# Mutating a nanobody against an Actinomycetes carrier domain-containing protein

The target is a carrier domain-containing protein from Actinomycetes.

Target sequence: MADVDTSATRQGPQGLDGLAAALAQAWHGVLGSLPGDDSDFYEAGGTSIDAARIASQAAEFAPDVEDLDVALMTALLDEARFGDVRRLGLESIDRARGGSA

Starting nanobody: EVQLVESGGGVVQPGGSLRLSCAASGFTVEDADLYWYRQAAGIERELIASIFDGDLTLYVDSVKGRFTISRDNSENTMYLQMNSLRAEDTGLYYCAADPDPRVPRRRDRLYWGQGTLVTVSS

Predicted starting complex, target first:
Amino acid sequence: MADVDTSATRQGPQGLDGLAAALAQAWHGVLGSLPGDDSDFYEAGGTSIDAARIASQAAEFAPDVEDLDVALMTALLDEARFGDVRRLGLESIDRARGGSA
Amino acid sequence: EVQLVESGGGVVQPGGSLRLSCAASGFTVEDADLYWYRQAAGIERELIASIFDGDLTLYVDSVKGRFTISRDNSENTMYLQMNSLRAEDTGLYYCAADPDPRVPRRRDRLYWGQGTLVTVSS
């Protein structure tokens, strides 16, 4: 089995895991609890300004990704479940960085 | 009864400016979360600007530096100032509100205006 010898400077898989960490840290900082994938934003007491704060902070993980803050805020407000928000955020990053290109 | 009425749309040349208004009744804009959405032909309605308590604002990148959301509590009205307009800004513009944002709830319960058309054309 050929091992991939190319080490990504940004550690590609760690970069995607990095969004999850940044989002969880922002969620914890704003709402006061650590999220799991099944954590619900509204059940955790999240309000719309909380969603804007979480999204803005988490988007700093990938400042090159256009509209990541808006995408994360919208996902928090519409989907609410942390796992879904993380997934949608990763999709936004992948799309912006030329995923299928 | 909650009501939002947009006005100020029209035809404008590229590079021009336009100010949209969203007059609110049935709630106080100062206490609400307020939003502008845009819908181009054949595309889903997209959020472009938000204003929250403490005048925290959030914009999509395509409008940052060109559009400004604001509110005038004495007129109970929200505004969208649009400068440096481009052809891709053409669309229906909707204001939306959550009149009581202190209650955690999903956004599918926003109140919506009927929309005002902005056409940017040479």

All structures and binding outcomes here were predicted by a computer model rather than measured.

1. Arg105→Gly, in the nanobody's CDR3, was predicted to be harmless, ranking about level with the starting design. The arginine had only grazed target Tyr42, and the glycine brushed target Tyr42, Gly45 and Gly46, so the long side chain seemed to contribute little. Nanobody Leu58 lost its contact with target Val70 at no evident cost. The starting design remained the parent, the best design so far and the basis for the next variant.

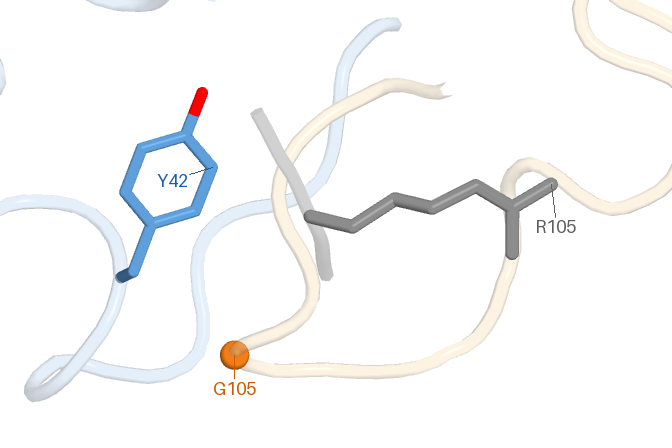
Arg105→Gly near target Tyr42, with the old side chain in gray, the new one in orange and the target in blue. Each close-up shows one of several predicted models, with close polar atoms joined by dashes; the text follows the consensus of the predictions, so the two can differ.

2. Phe52→Asn/Arg107→Val was predicted to be severely damaging. In the parent, Phe52 of CDR2 nestled against target Ser48, Ile49, Ala52 and Met73, while Arg107 of CDR3 lay against target Leu77 and formed a salt bridge with Asp78. The variant could not be placed reliably on the target. A small, polar asparagine is probably a poor match for that largely hydrophobic patch, but this pair could not separate the two effects.

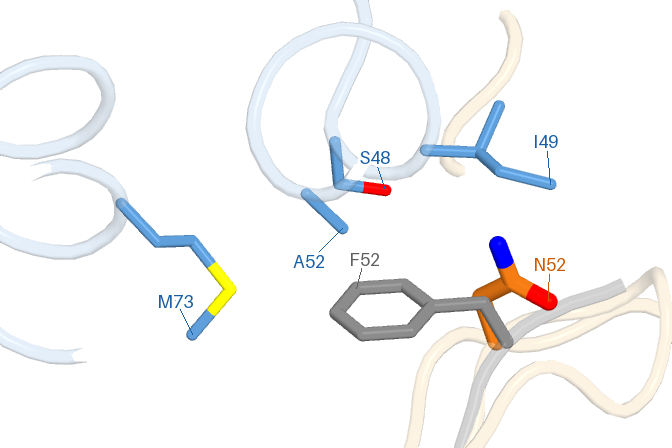
Phe52→Asn, overlaid on the parent's pose, with target Ser48, Ile49, Ala52 and Met73.

3. At the same positions, Phe52→Pro/Arg107→Glu was predicted to be very harmful. Again no trustworthy complex emerged. Proline lacks the broad face of an aromatic ring and constrains the backbone, while glutamate reverses the charge that had paired with target Asp78. Either could have mattered, and the parent was kept.

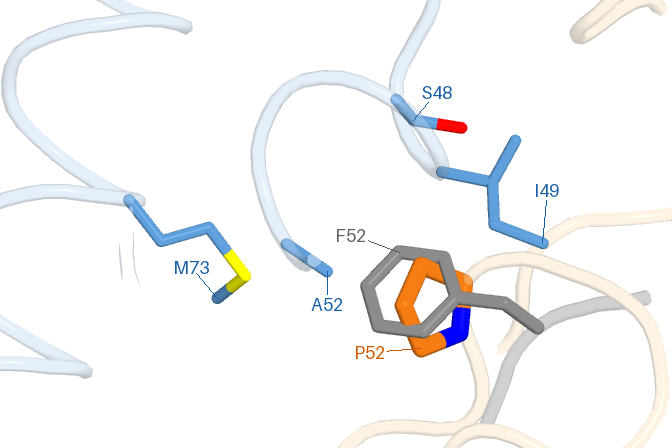
Phe52→Pro, superimposed on the parent's pose, beside target Ser48, Ile49, Ala52 and Met73.

4. For Ser50→His/Arg106→His, the prediction was strongly damaging. Ser50 in CDR2 had just reached target Met73. Arg106 in CDR3 had made a salt bridge with target Asp40, rested on Tyr42 and hydrogen-bonded to the backbone of Glu79. The variant's binding mode was uncertain, so any explanation is tentative: histidine may be too bulky at position 50, or too short and weakly charged at 106.

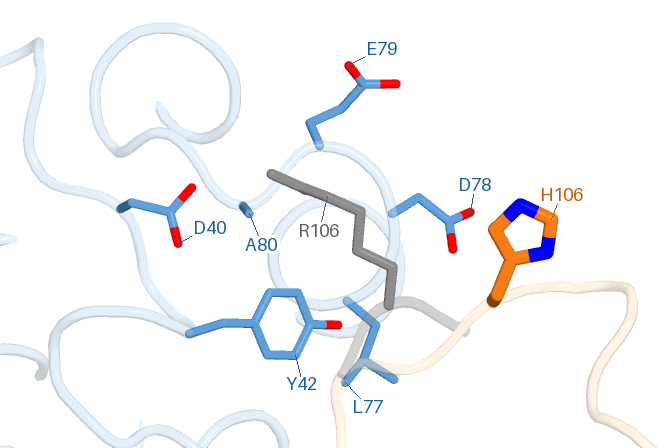
Arg106→His with target Asp40, Tyr42 and Leu77 through Ala80.

5. The CDR2 pair Ser50→Ile/Leu58→Tyr was predicted to be highly harmful. Leu58 had sat against target Val70 and Met73, with Ser50 at the edge of the same methionine. Enlarging both may have crowded this target helix, though there was no dependable structure to confirm that or single out one mutation.

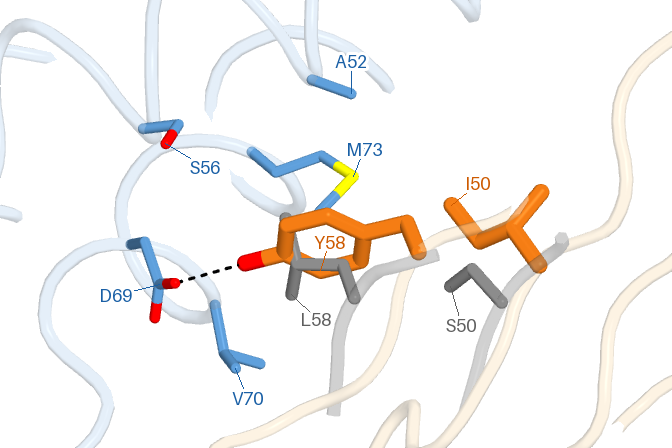
Ser50→Ile/Leu58→Tyr with target Ala52, Ser56, Asp69, Val70 and Met73.

6. Tyr59→Leu in CDR2 was predicted to be tolerated, with no real gain. Both side chains only skimmed target Val70, suggesting a peripheral position. Elsewhere, nanobody Pro104 gained contact with target Thr47 and nanobody Arg106 bonded to the backbone of target Asp78, while nanobody Leu58 slipped off Val70. The parent stayed as it was.

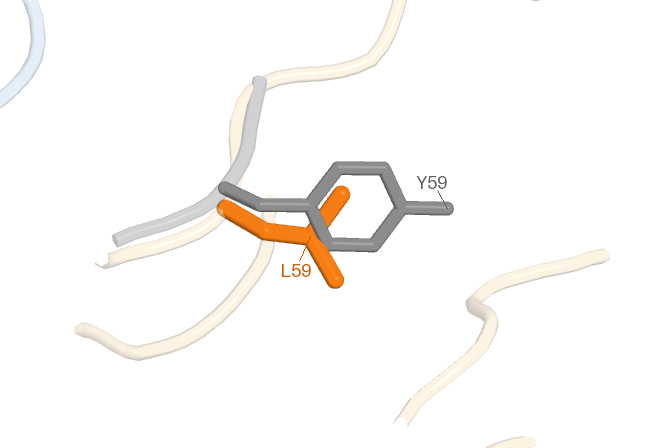
Tyr59→Leu, with no target residue near enough to draw.

7. On its own, Arg107→Glu was predicted to be harmless, though it did not displace the parent. The salt bridge with target Asp78 and the packing against Leu77 both disappeared, and the glutamate found no lasting partner. Nanobody Leu56 meanwhile picked up target Ala52. The salt bridge therefore looked dispensable, which pointed to Phe52→Pro as the main problem in variant 3.

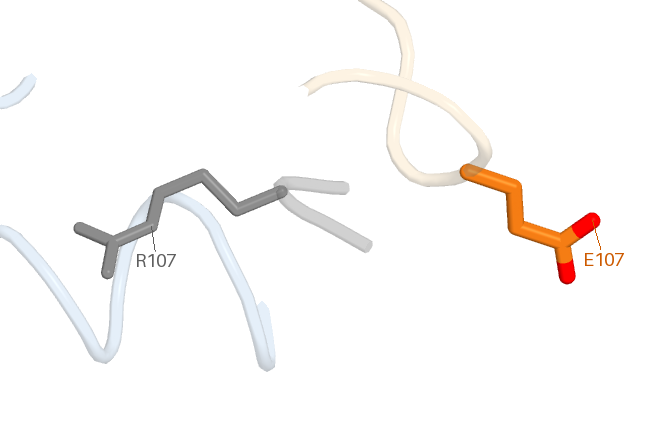
Arg107→Glu, with the parent overlaid on the variant's pose and no target residue in drawing range.

8. Phe52→Tyr was predicted to be severely damaging. Adding a single hydroxyl to the ring that had met target Ser48, Ile49, Ala52 and Met73 left the nanobody without a credible placement. The patch is probably too snug or too nonpolar for that group, since burying a hydroxyl is costly unless it finds a hydrogen-bond partner.

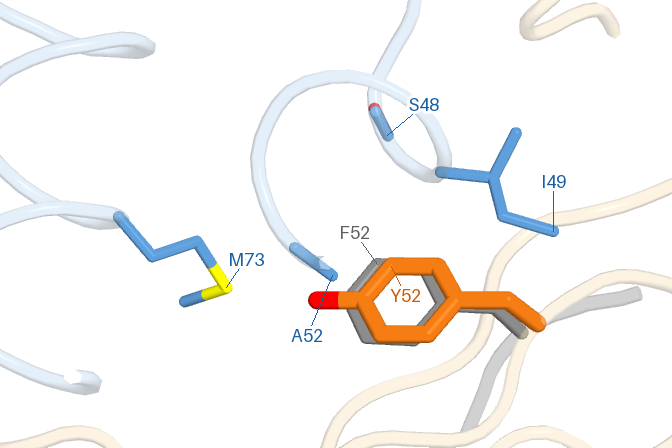
Phe52→Tyr among target Ser48, Ile49, Ala52 and Met73.

9. Leu56→Tyr in CDR2 was predicted to be helpful, and this variant became the parent. Leucine had engaged only target Ile49. Tyrosine stretched along the same helix to cover Ile49, Ala52 and Arg53, and hydrogen-bonded to target Ser56. Its longer reach apparently claimed unused surface, outweighing the loss of contact between nanobody Leu58 and target Val70.

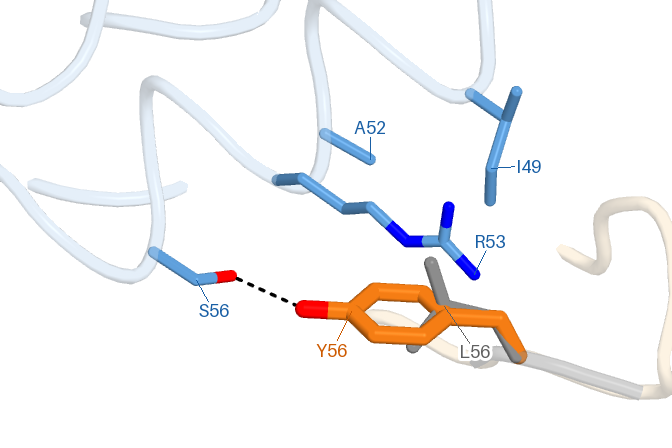
Leu56→Tyr alongside target Ile49, Ala52, Arg53 and Ser56.

10. Tyr59→Leu, repeated on the new parent, was predicted to be neutral and was not carried forward. As before, either residue made only glancing contact with target Val70, consistent with a side chain that matters little to the interface.

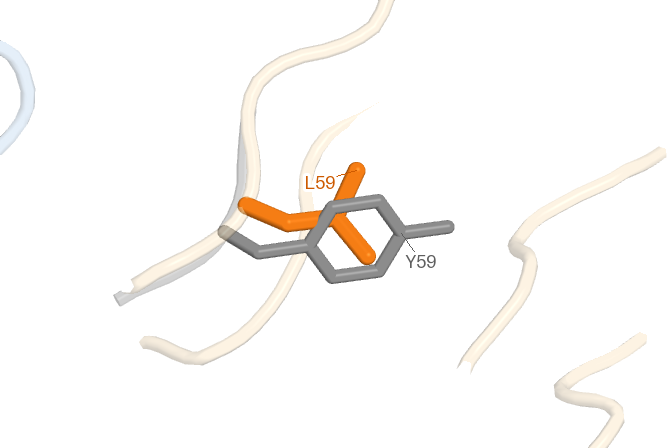
Tyr59→Leu, with no target residue close enough to appear.

11. In CDR1, Asp33→Leu was predicted to be very harmful. The aspartate had hydrogen-bonded to target Ser48, and the leucine variant gave no convincing complex. The lost bond was one possible cause, and a poor fit for the bulkier, branched hydrophobic side chain was another.

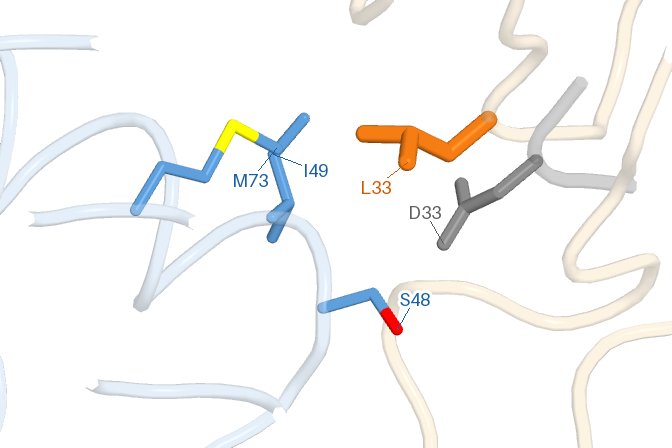
Asp33→Leu with target Ser48, Ile49 and Met73.

12. Arg105→Trp was predicted to be harmful. Where arginine had hardly reached target Tyr42, tryptophan pressed against Tyr42 and Leu77 and made a backbone-to-backbone hydrogen bond with target Gly46. However, nanobody Arg106 lost its hold on Tyr42, and nanobody Arg107 lost Leu77. The large ring seemed to take over its neighbors' contacts, a reminder that a mutation can look good locally and still cost the loop as a whole.

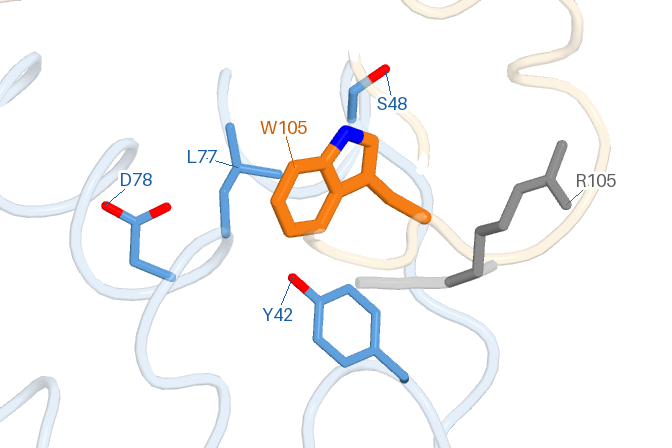
Arg105→Trp near target Tyr42, Ser48, Leu77 and Asp78.

13. Together, Tyr56→Leu/Arg102→Tyr were predicted to be damaging. Position 56 fell back to touching only target Ile49, giving up Ala52, Arg53 and the bond to Ser56. Position 102 in CDR3 grazed target Thr47 with either side chain. Given variant 9, the reversal at 56 was the likelier cause, although Arg102→Tyr was not tested alone. The parent kept its Tyr56.

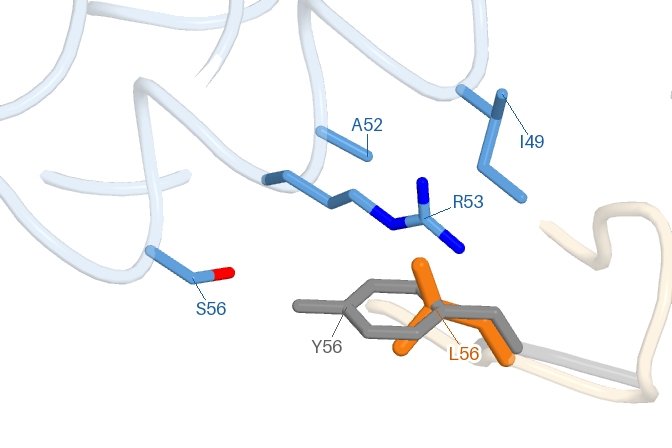
Tyr56→Leu beside target Ile49, Ala52, Arg53 and Ser56.

14. Pro101→Gly in CDR3 was predicted to be advantageous and was carried forward. Proline had lain at the fringe of target Thr47 and Ser48, whereas glycine hydrogen-bonded to Ser48 through its backbone. Glycine has the amide hydrogen that proline lacks and allows many more backbone angles, either of which could have helped the loop meet the serine.

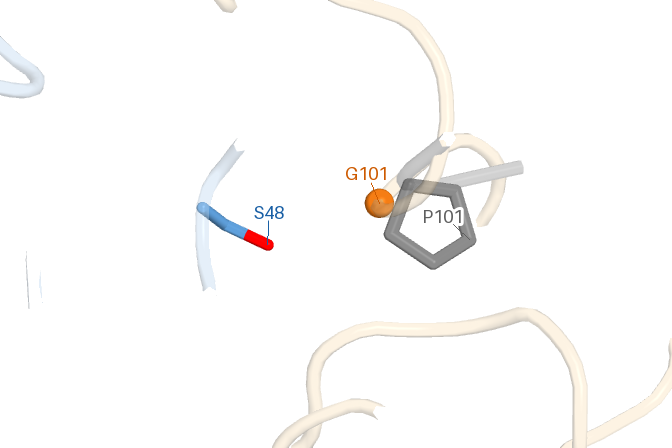
Pro101→Gly next to target Ser48.

15. With Asp33→Ala/Val103→Tyr, the predicted effect was helpful, making this the new parent. Ala33 gave up the hydrogen bond and only brushed target Ser48. In CDR3, Val103 had skimmed target Thr47, and Tyr103 made no consistent contact, so neither new side chain explained the gain directly. The loop may have resettled: nanobody Pro104 traded target Gly45 for Tyr42 and Ser48, and the backbone of nanobody Arg107 bonded to target Asp78. Neither mutation could be credited alone, but the bond from Asp33 was evidently expendable here, suggesting that leucine's bulk or shape was the trouble in variant 11.

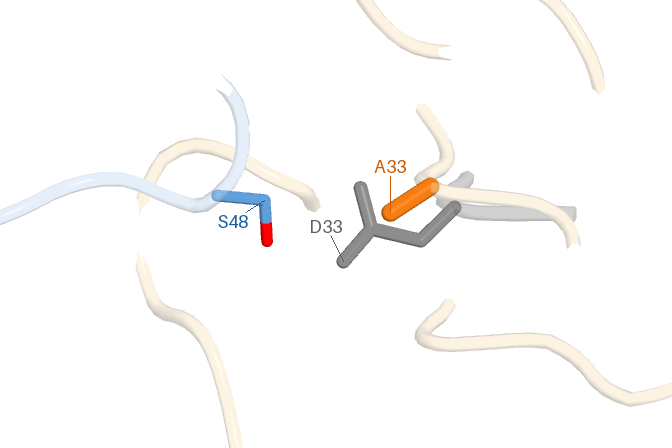
Asp33→Ala next to target Ser48.

16. Tyr56→Phe was predicted to be tolerated, leaving the parent in place. Phenylalanine still covered target Ile49, Ala52 and Arg53 but could not bond to Ser56. The benefit at this position thus probably came mostly from the aromatic ring.

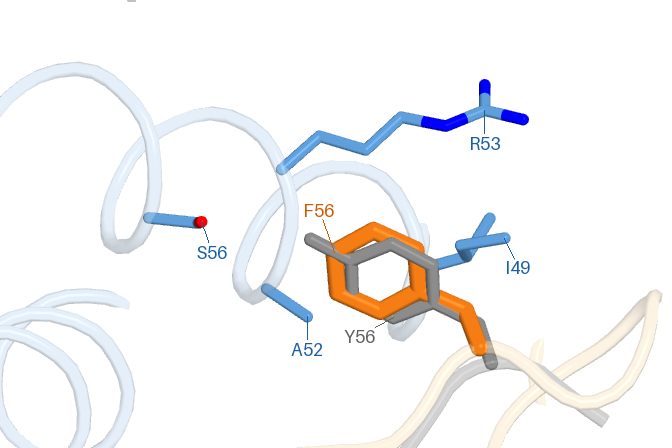
Tyr56→Phe with target Ile49, Ala52, Arg53 and Ser56.

The best design overall was variant 15, carrying Asp33→Ala/Leu56→Tyr/Pro101→Gly/Val103→Tyr. Its predicted binding ranked far above that of the starting nanobody, and its interface was modelled with confidence.

Final nanobody: EVQLVESGGGVVQPGGSLRLSCAASGFTVEDAALYWYRQAAGIERELIASIFDGDYTLYVDSVKGRFTISRDNSENTMYLQMNSLRAEDTGLYYCAADPDGRYPRRRDRLYWGQGTLVTVSS

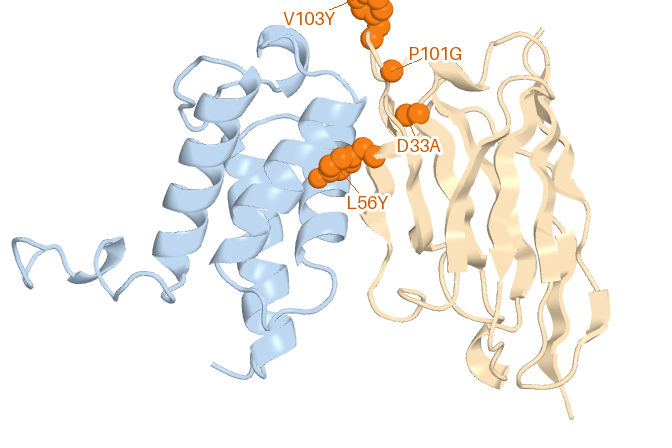
The final complex, with the target in pale blue, the nanobody in pale orange and the side chains that differ from the start as orange spheres.

Against this target, the predictions favor aromatic CDR2 side chains on the helical surface around target Ile49, Ala52 and Met73. Nanobody position 52 calls for phenylalanine, with even tyrosine strongly disfavored, while 56 does well with either ring. Nanobody Leu58 and framework Leu47 and Val60 extend the hydrophobic contact over target Met73 and Val70, and framework Asp61 hydrogen-bonds with target Asp67, though those framework positions were never varied.

Near target Ser48, the predictions favor a small, flexible glycine at nanobody position 101, and alanine at 33 when paired with tyrosine at 103. In CDR3, Pro104 and Arg106 cover target Tyr42, and Arg106 and Arg107 engage target Asp78, although the salt bridge from 107 appeared optional. The changes to avoid are replacing Phe52, putting leucine at 33 or tryptophan at 105, and enlarging Ser50 together with Leu58→Tyr or Arg106→His.